Student: The target is a DUF6968 family protein from Myxococcus landrumus.

Target sequence: MRPLIASRRYKWTDQPGWITARLFTPFRSGSSYKCQFSIQGIGRSKIEGYAKGTDSFQAVMMAFEGLRVFLLPIADKVTFDGILGSDISRPIPSSYGPEKEAHFIALIERELDRMLRSHGEDPKPMQARDRERLLARREELLELRKEKKPSRKTKPHH

Starting minibinder: SLEENKMIAALIVYIILQRFYASGLRPSESDRDLVVANIAKEFGVDEDTVRRDPEIEVDQFEQ

The two are predicted to dock like this:
Amino acid sequence: MRPLIASRRYKWTDQPGWITARLFTPFRSGSSYKCQFSIQGIGRSKIEGYAKGTDSFQAVMMAFEGLRVFLLPIADKVTFDGILGSDISRPIPSSYGPEKEAHFIALIERELDRMLRSHGEDPKPMQARDRERLLARREELLELRKEKKPSRKTKPHH
Amino acid sequence: SLEENKMIAALIVYIILQRFYASGLRPSESDRDLVVANIAKEFGVDEDTVRRDPEIEVDQFEQ
């Protein structure tokens, strides 16, 4: 593995232990860049992989998505910083703002729907599951805000 | 900017393909081509810029 550049720990809600996600320094490999990542704690084995990009920046962005792909099936069973599912359920990073995020999510859902249908699959369970996790995430944040409002101020997203 | 659009478009194509892999299916060549074409058009970028061969796992250790 290349040098570590970022890590995050998730805590299981219904069992002891942690899940550790790691992201490593991108490097040039042929005509592209690769960014390695690893996940420990989902099972007995360590998951290791990489993502590709046209430059190091893109390779890093793709590796973050790679981490989410492996974390998404358990997003309803883990917390980060006490928040269930945290950013695992989001298909894109939260830095773009809500309008752009909604647009990008709609594009992703549209293309997934088309591809699943072309393979004889019902896209509704997957898209509905992602939407339900987003809604549950928002409701959880709203409830935490109510519980943590001794000064009656509304806090932004975490 | 054009460079930001290139990065975002490539990321979105990657996410679509990786989520499709997570459903237990493998996209065909025509699936990849159509996703690339649709997303490249949406962001006003060249298709070659957004084309990728996604890799979910390359090395997995089971011990």
């Amino acid at each position: 593995m290349r040098p570590l550049i970022a890590s995050r720990r998730y805590k299981w809600t219904d069992q002891p232990g942690w899940i550790t996600a790691r992201l490593f320094t991108p490097f040039r490999s042929g005509s592209s860049y690769k960014c390695q990542f690893s996940i420990q704690g989902i099972g007995r084995s360590k998951i290791e992989g990489y993502a590709k990009g046209t430059d190091s920046f893109q390779a890093v962005m793709m590796a973050f998505e790679g981490l989410r792909v492996f974390l998404l099936p358990i997003a309803d069973k883990v917390t980060f910083d006490g928040i269930l599912g945290s950013d695992i359920s989001r298909p894109i990073p939260s830095s773009y703002g809500p309008e752009k995020e909604a647009h990008f999510i709609a594009l992703i859902e549209r293309e997934l729907d088309r591809m699943l249908r072309s393979h004889g699959e019902d896209p509704k369970p997957m898209q509905a599951r992602d939407r339900e996790r987003l809604l549950a995430r928002r409701e959880e944040l709203l409830e935490l805000r109510k519980e943590k409002k001794p000064s009656r101020k509304t806090k932004p997203h975490h | 900017s054009l460079e930001e659009n290139k990065m975002i478009a490539a990321l979105i194509v990657y996410i679509i393909l990786q989520r499709f892999y997570a459903s237990g299916l493998r996209p065909s060549e025509s699936d990849r081509d159509l996703v690339v074409a649709n997303i490249a058009k949406e962001f006003g970028v060249d298709e070659d810029t957004v084309r990728r061969d996604p890799e979910i796992e390359v090395d997995q250790f089971e011990q």

All structures and outcomes here are computed rather than measured, with each effect judged by comparing predicted interfaces.

The first candidate makes the binder edits Arg19→Tyr, Phe20→Tyr, Leu34→Lys and Ile56→Gln. What happens?

Tutor: In helix 1, Arg19 forms a salt bridge with target Asp130, and Phe20 rests against target Met115, Leu116 and His119. Predicted affinity falls. The binder cannot be placed reliably, so losing that bridge is only a possible cause.

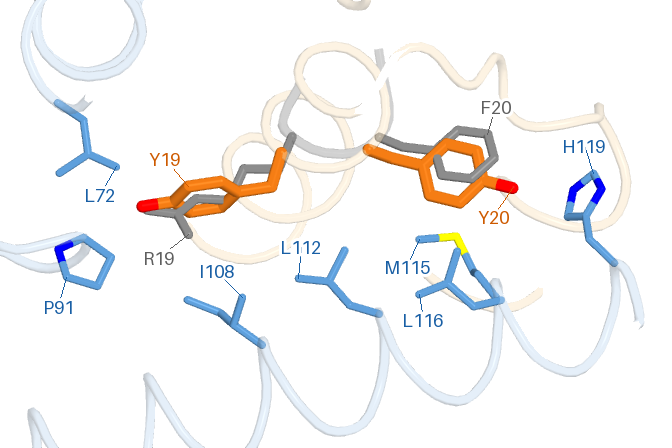
Arg19→Tyr and Phe20→Tyr, with old side chains gray, new ones orange, and target residues including Leu112 and Met115 blue. Only one of the repeated predictions is pictured each time, with dashes for its possible hydrogen bonds; the discussion ignores those that don't recur across predictions.

Student: What about Leu11→Tyr, Pro27→Val, Asn38→Pro and Ile56→Phe?

Tutor: Leu11 touches target Met61 and Pro93, while Asn38 hydrogen-bonds to target Glu111. This candidate scores below the parent sequence. Its placement is uncertain, though proline may disrupt helix 2.

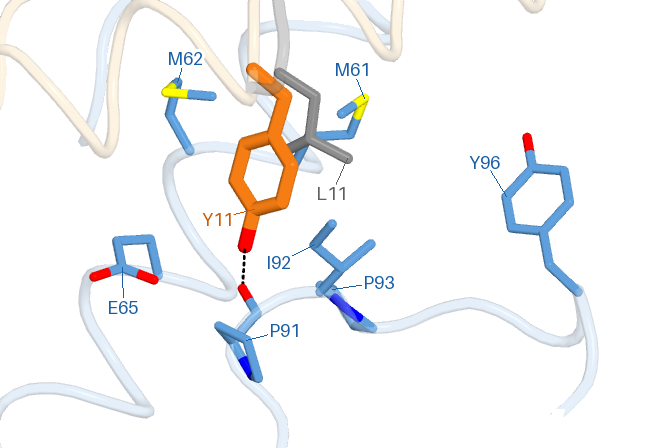
Leu11→Tyr near target Met61, Pro93 and Tyr96.

Student: And Ile15→Tyr, Ile16→Val, Leu25→Met and Glu55→Lys?

Tutor: Both helix 1 isoleucines contact target Ile108. Predicted affinity is about unchanged, so the parent sequence stays. Tyr15 hydrogen-bonds to target Glu65 and the Pro91 backbone, while Val16 loses target Leu112. Gains and losses may cancel.

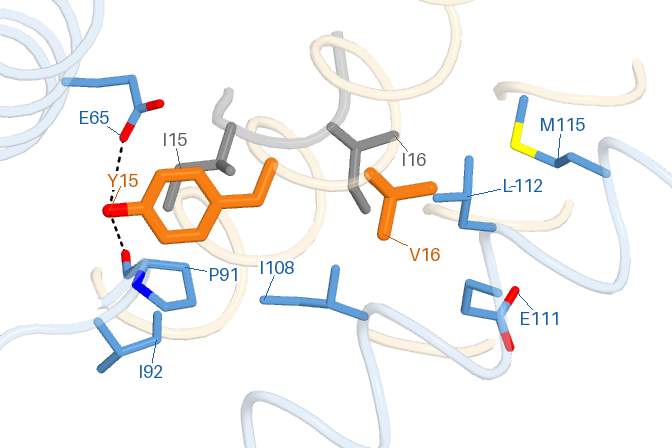
Ile15→Tyr and Ile16→Val with target Glu65, Pro91 and Ile108.

Student: How do Tyr14→Val, Ile15→Thr, Ala22→Gln and Glu55→Asp fare?

Tutor: Tyr14 hydrogen-bonds to the target's Met62 backbone and, like Ile15, touches its Glu65. The candidate is predicted to bind more weakly. The binder shifts, Val14 has no stable contact, and Thr15 loses Glu65, suggesting these side chains are too short.

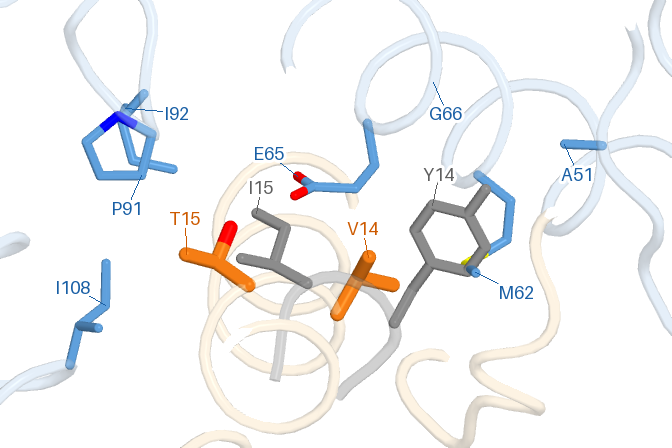
Ile15→Thr and Tyr14→Val beside target Met62, Glu65 and Pro91.

Student: Next, Pro27→Gln, Asp31→Asn, Glu55→Gln and Gln60→Leu?

Tutor: Asp31, in helix 2, lies against target Met115 and hydrogen-bonds to target His119. Predicted affinity decreases. No dependable arrangement emerges; Asp31's charge might matter, but that edit is not isolated.

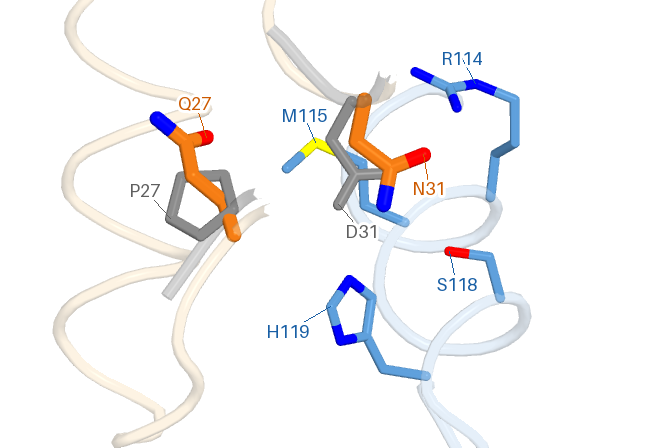
Asp31→Asn and Pro27→Gln overlaid on the parent pose, near target Met115 and His119.

Student: What of Arg19→Phe, Pro27→Asn, Leu34→Val and Glu62→Asp?

Tutor: Besides its salt bridge, Arg19 touches target Pro91 and Leu112, and Leu34 meets target Arg114. This is expected to be a weaker binder. Its contacts are unresolved, but phenylalanine cannot replace a charge pair.

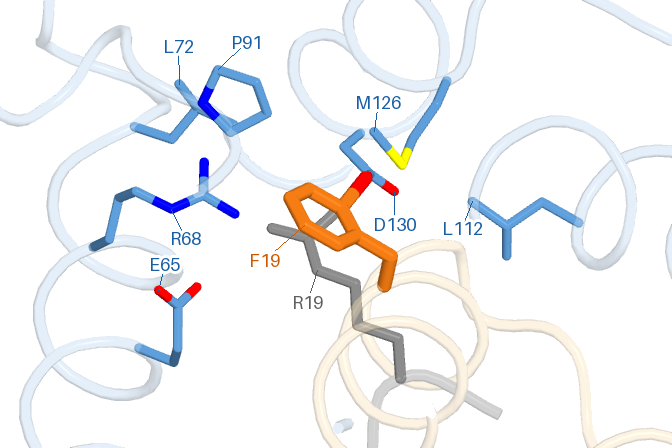
Arg19→Phe among target Pro91, Leu112 and Asp130.

Student: Suppose Arg19→Phe comes with Lys6→Asn, Met7→Phe and Glu62→Ser?

Tutor: Met7 touches target Phe57, while Lys6 and Glu62 have no regular partner. The candidate scores below the parent sequence, with no trustworthy placement. Every candidate replacing Arg19 has slipped, which hints at its value despite the accompanying edits.

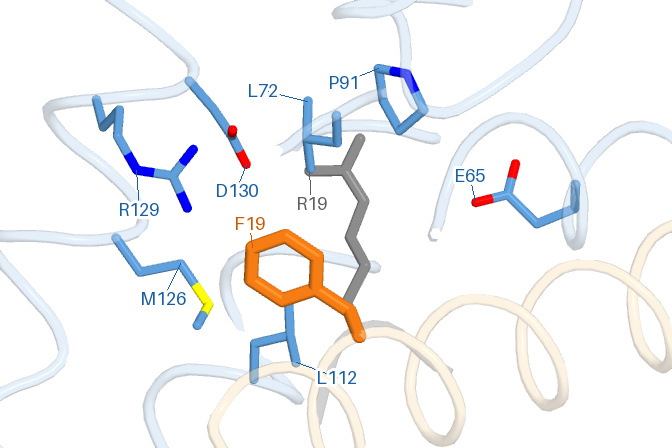
Arg19→Phe superimposed on the parent pose, near target Leu112 and Asp130.

Student: And Leu17→Lys with Asp31→Glu?

Tutor: Leu17 only grazes target Met115, on which Asp31 rests. Predicted affinity falls. The complex is too uncertain to interpret, though a new charge or a longer acid might fit poorly beside that methionine.

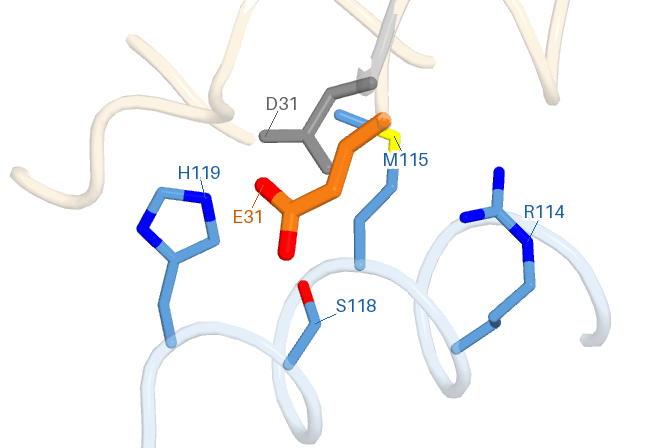
Asp31→Glu overlaid on the parent pose, beside target Met115 and His119.

Student: What do Asp31→Met and Glu55→Asp do?

Tutor: Asp31 holds target His119, while Glu55, in the binder's tail, brushes target Tyr50 and Lys52. The candidate is predicted to bind more weakly. Met31 keeps the Met115 contact but loses the hydrogen bond, and binder Arg19 loses its bridge. Alongside the asparagine and glutamate results, this suggests that a short acid suits position 31.

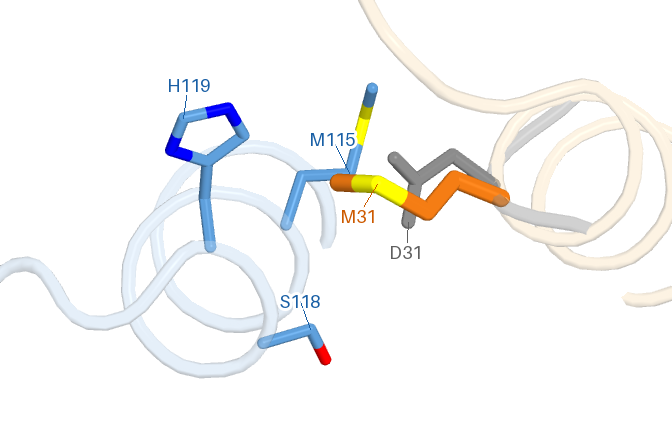
Asp31→Met near target Met115 and His119, with the old binder laid onto the new pose.

Student: How about Gln18→Arg, Ser23→Thr, Glu42→Asp and Arg52→Lys?

Tutor: Gln18 touches target Val69, and Glu42 hydrogen-bonds to target His103; Ser23 and Arg52 make only glancing contact. Predicted affinity rises, and this becomes the parent sequence. In helix 1, Arg18 hydrogen-bonds to the target's Glu65 backbone, while Thr23 meets target Met126 and bonds through its own backbone to target Arg133. In helix 2, Asp42 trades His103 for a salt bridge with target Arg110. Any of these could contribute.

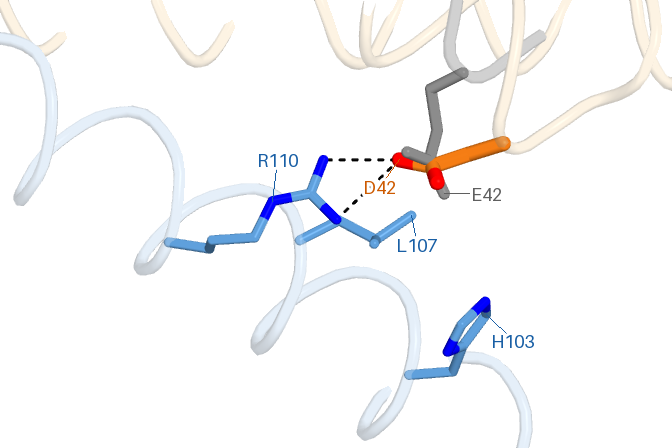
Glu42→Asp with target His103, Leu107 and Arg110.

Student: From there, Ile15→Glu, Arg18→Phe, Asp42→Trp and Phe61→Trp?

Tutor: Arg18 and Asp42 make those polar links, Ile15 touches target Glu65 and Ile108, and Phe61 lies on target Ile47 and Phe70. Predicted affinity decreases. In a shifted pose, Glu15 pairs with target Arg68, but both earlier links vanish and Trp61 finds no lasting partner. Those losses probably outweigh the gain.

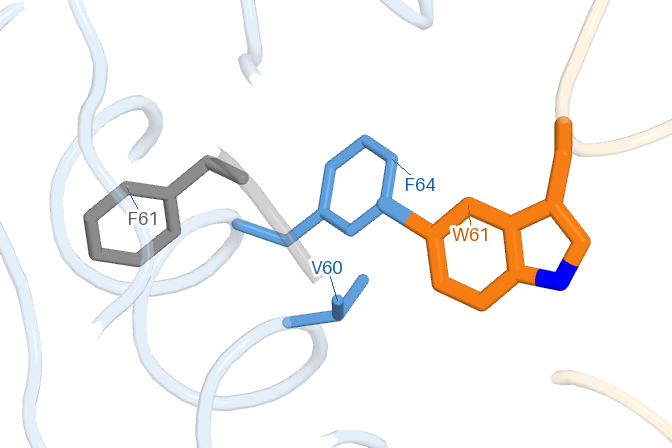
Phe61→Trp with target Val60 and Phe64, the old binder overlaid on the new pose.

Student: What follows from Leu17→Gln, Leu34→Arg, Glu57→Asp and Gln63→Asp?

Tutor: Leu17 and Leu34 contact target Met115 and Arg114 respectively, and Glu57 pairs with target Lys52. This is expected to be a much weaker binder. Without a reliable structure, repulsion between Arg34 and Arg114 remains a guess.

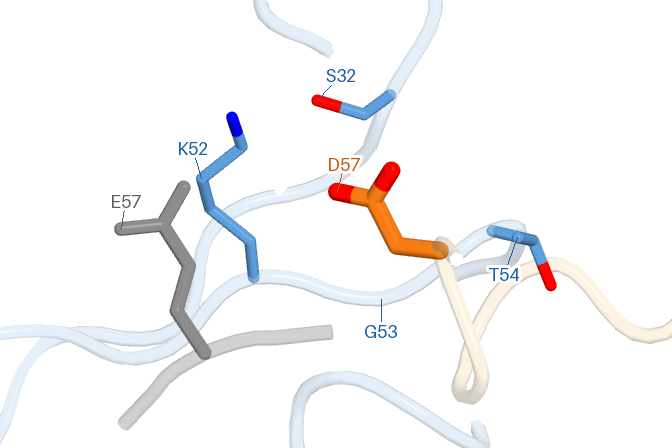
Glu57→Asp superimposed on the parent pose, near target Lys52 and Thr54.

Student: And Tyr21→Phe with Phe61→Leu?

Tutor: Tyr21 has no consistent target contact, while Phe61 sits against target Ile47 and Phe70. The candidate scores far below the parent sequence. Its position is unresolved, and the contacts do not explain so large a drop.

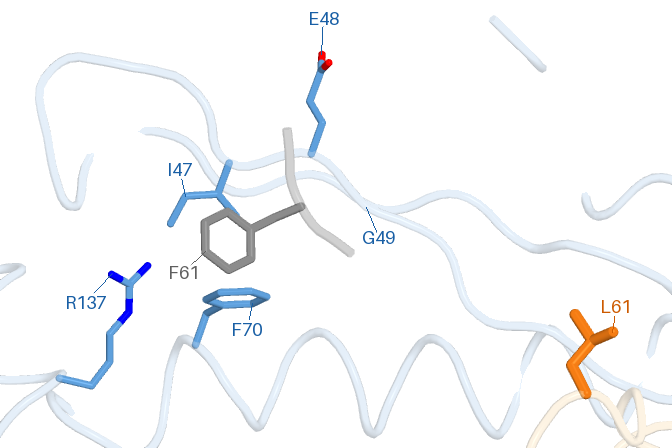
Phe61→Leu laid onto the parent pose, beside target Ile47 and Phe70.

Student: What about Leu11→Lys and Phe43→Leu?

Tutor: Leu11, in helix 1, touches target Met61; Phe43, in helix 2, touches target Phe104 and Leu107. Predicted affinity increases greatly, making this the parent sequence. The binder repositions, with Lys11 lying along target Met62 and hydrogen-bonding to target Tyr96, while Leu43 keeps Phe104. Binder Tyr14 gains target Ala51 and a bond to the target's Gly66 backbone. Lysine's nonpolar stem and polar tip may suit this site, though either edit could drive the change.

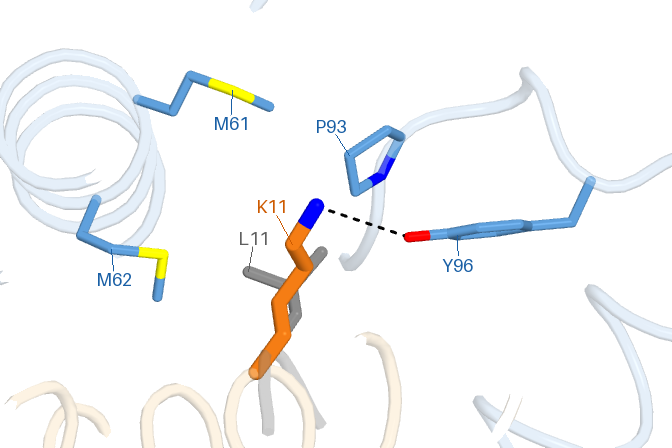
Leu11→Lys among target Met61, Met62 and Tyr96.

Student: How do Asp42→Glu, Pro54→Phe, Glu55→Asp and Asp59→Glu fare?

Tutor: Asp42 pairs with target Arg110. In the tail, Pro54 now nestles against target Ser32, Gly53 and Thr54, Glu55 bonds to target Gln58, and Asp59 engages target Tyr50 and Lys52. Predicted affinity falls sharply. Glu42 keeps its bridge, but Phe54 makes little contact, and Asp55 leaves Gln58 and takes over Lys52 from position 59. The binder shifts, and Lys11 and Tyr14 lose contacts too, so a disturbed tail seems the likelier cause.

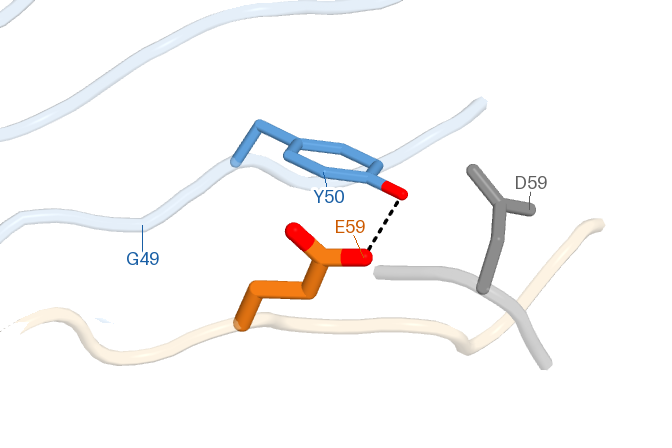
Asp59→Glu near target Gly49 and Tyr50, with the old binder laid onto the new pose.

Student: And Asp42→Glu, Leu43→Ile, Asp59→Ala and Gln60→Phe?

Tutor: Asp42 and Leu43 meet target Arg110 and Phe104. Asp59 and Gln60 both grip target Tyr50 and Lys52, with Gln60 bonding to that lysine's backbone. The candidate is predicted to bind far more weakly. Glu42 and Ile43 keep their partners, but Ala59 and Phe60 disengage and the pose moves, again pointing to the tail.

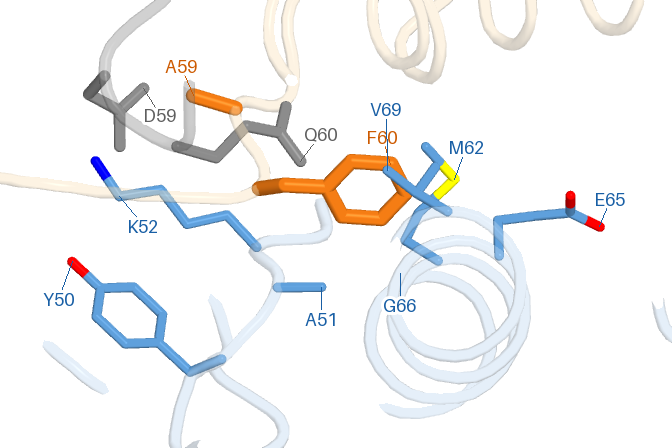
Gln60→Phe and Asp59→Ala with target Tyr50, Ala51 and Lys52.

Student: Which design comes out best overall?

Tutor: The one carrying Gln18→Arg, Ser23→Thr, Glu42→Asp and Arg52→Lys, followed by Leu11→Lys and Phe43→Leu. It is predicted to bind far more tightly than the start, with a confidently modelled interface.

Its sequence: SLEENKMIAAKIVYIILRRFYATGLRPSESDRDLVVANIAKDLGVDEDTVRKDPEIEVDQFEQ

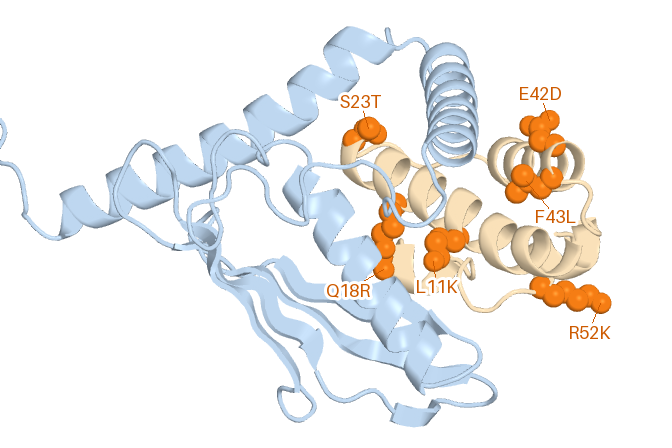
The final complex, with the target pale blue, the binder pale orange, and side chains differing from the start as orange spheres.

Student: So what does this target want from a binder?

Tutor: The predictions favor hydrophobic side chains at binder positions 8, 12, 15, 16, 20, 35 and 43, covering the target helix from Phe104 to His119. Around them, they favor Lys11 reaching target Tyr96, tyrosine at 14 bonding to the target backbone, arginines at 18 and 19 over target Val69, and Thr23 by target Met126. Asn38 bonds to target Glu111, and acids at 31 and 42 pair with target Arg114 and Arg110. In the tail, they favor compact Pro54 and polar Glu55, Glu57, Asp59 and Gln60, facing the target's Tyr50 to Gln58 stretch.

They argue against shrinking Tyr14, putting aromatics at 18 or 19, replacing Asp31, placing proline in helix 2, or stripping the tail's polar contacts. Because the edits come in groups, each single-position preference remains an inference.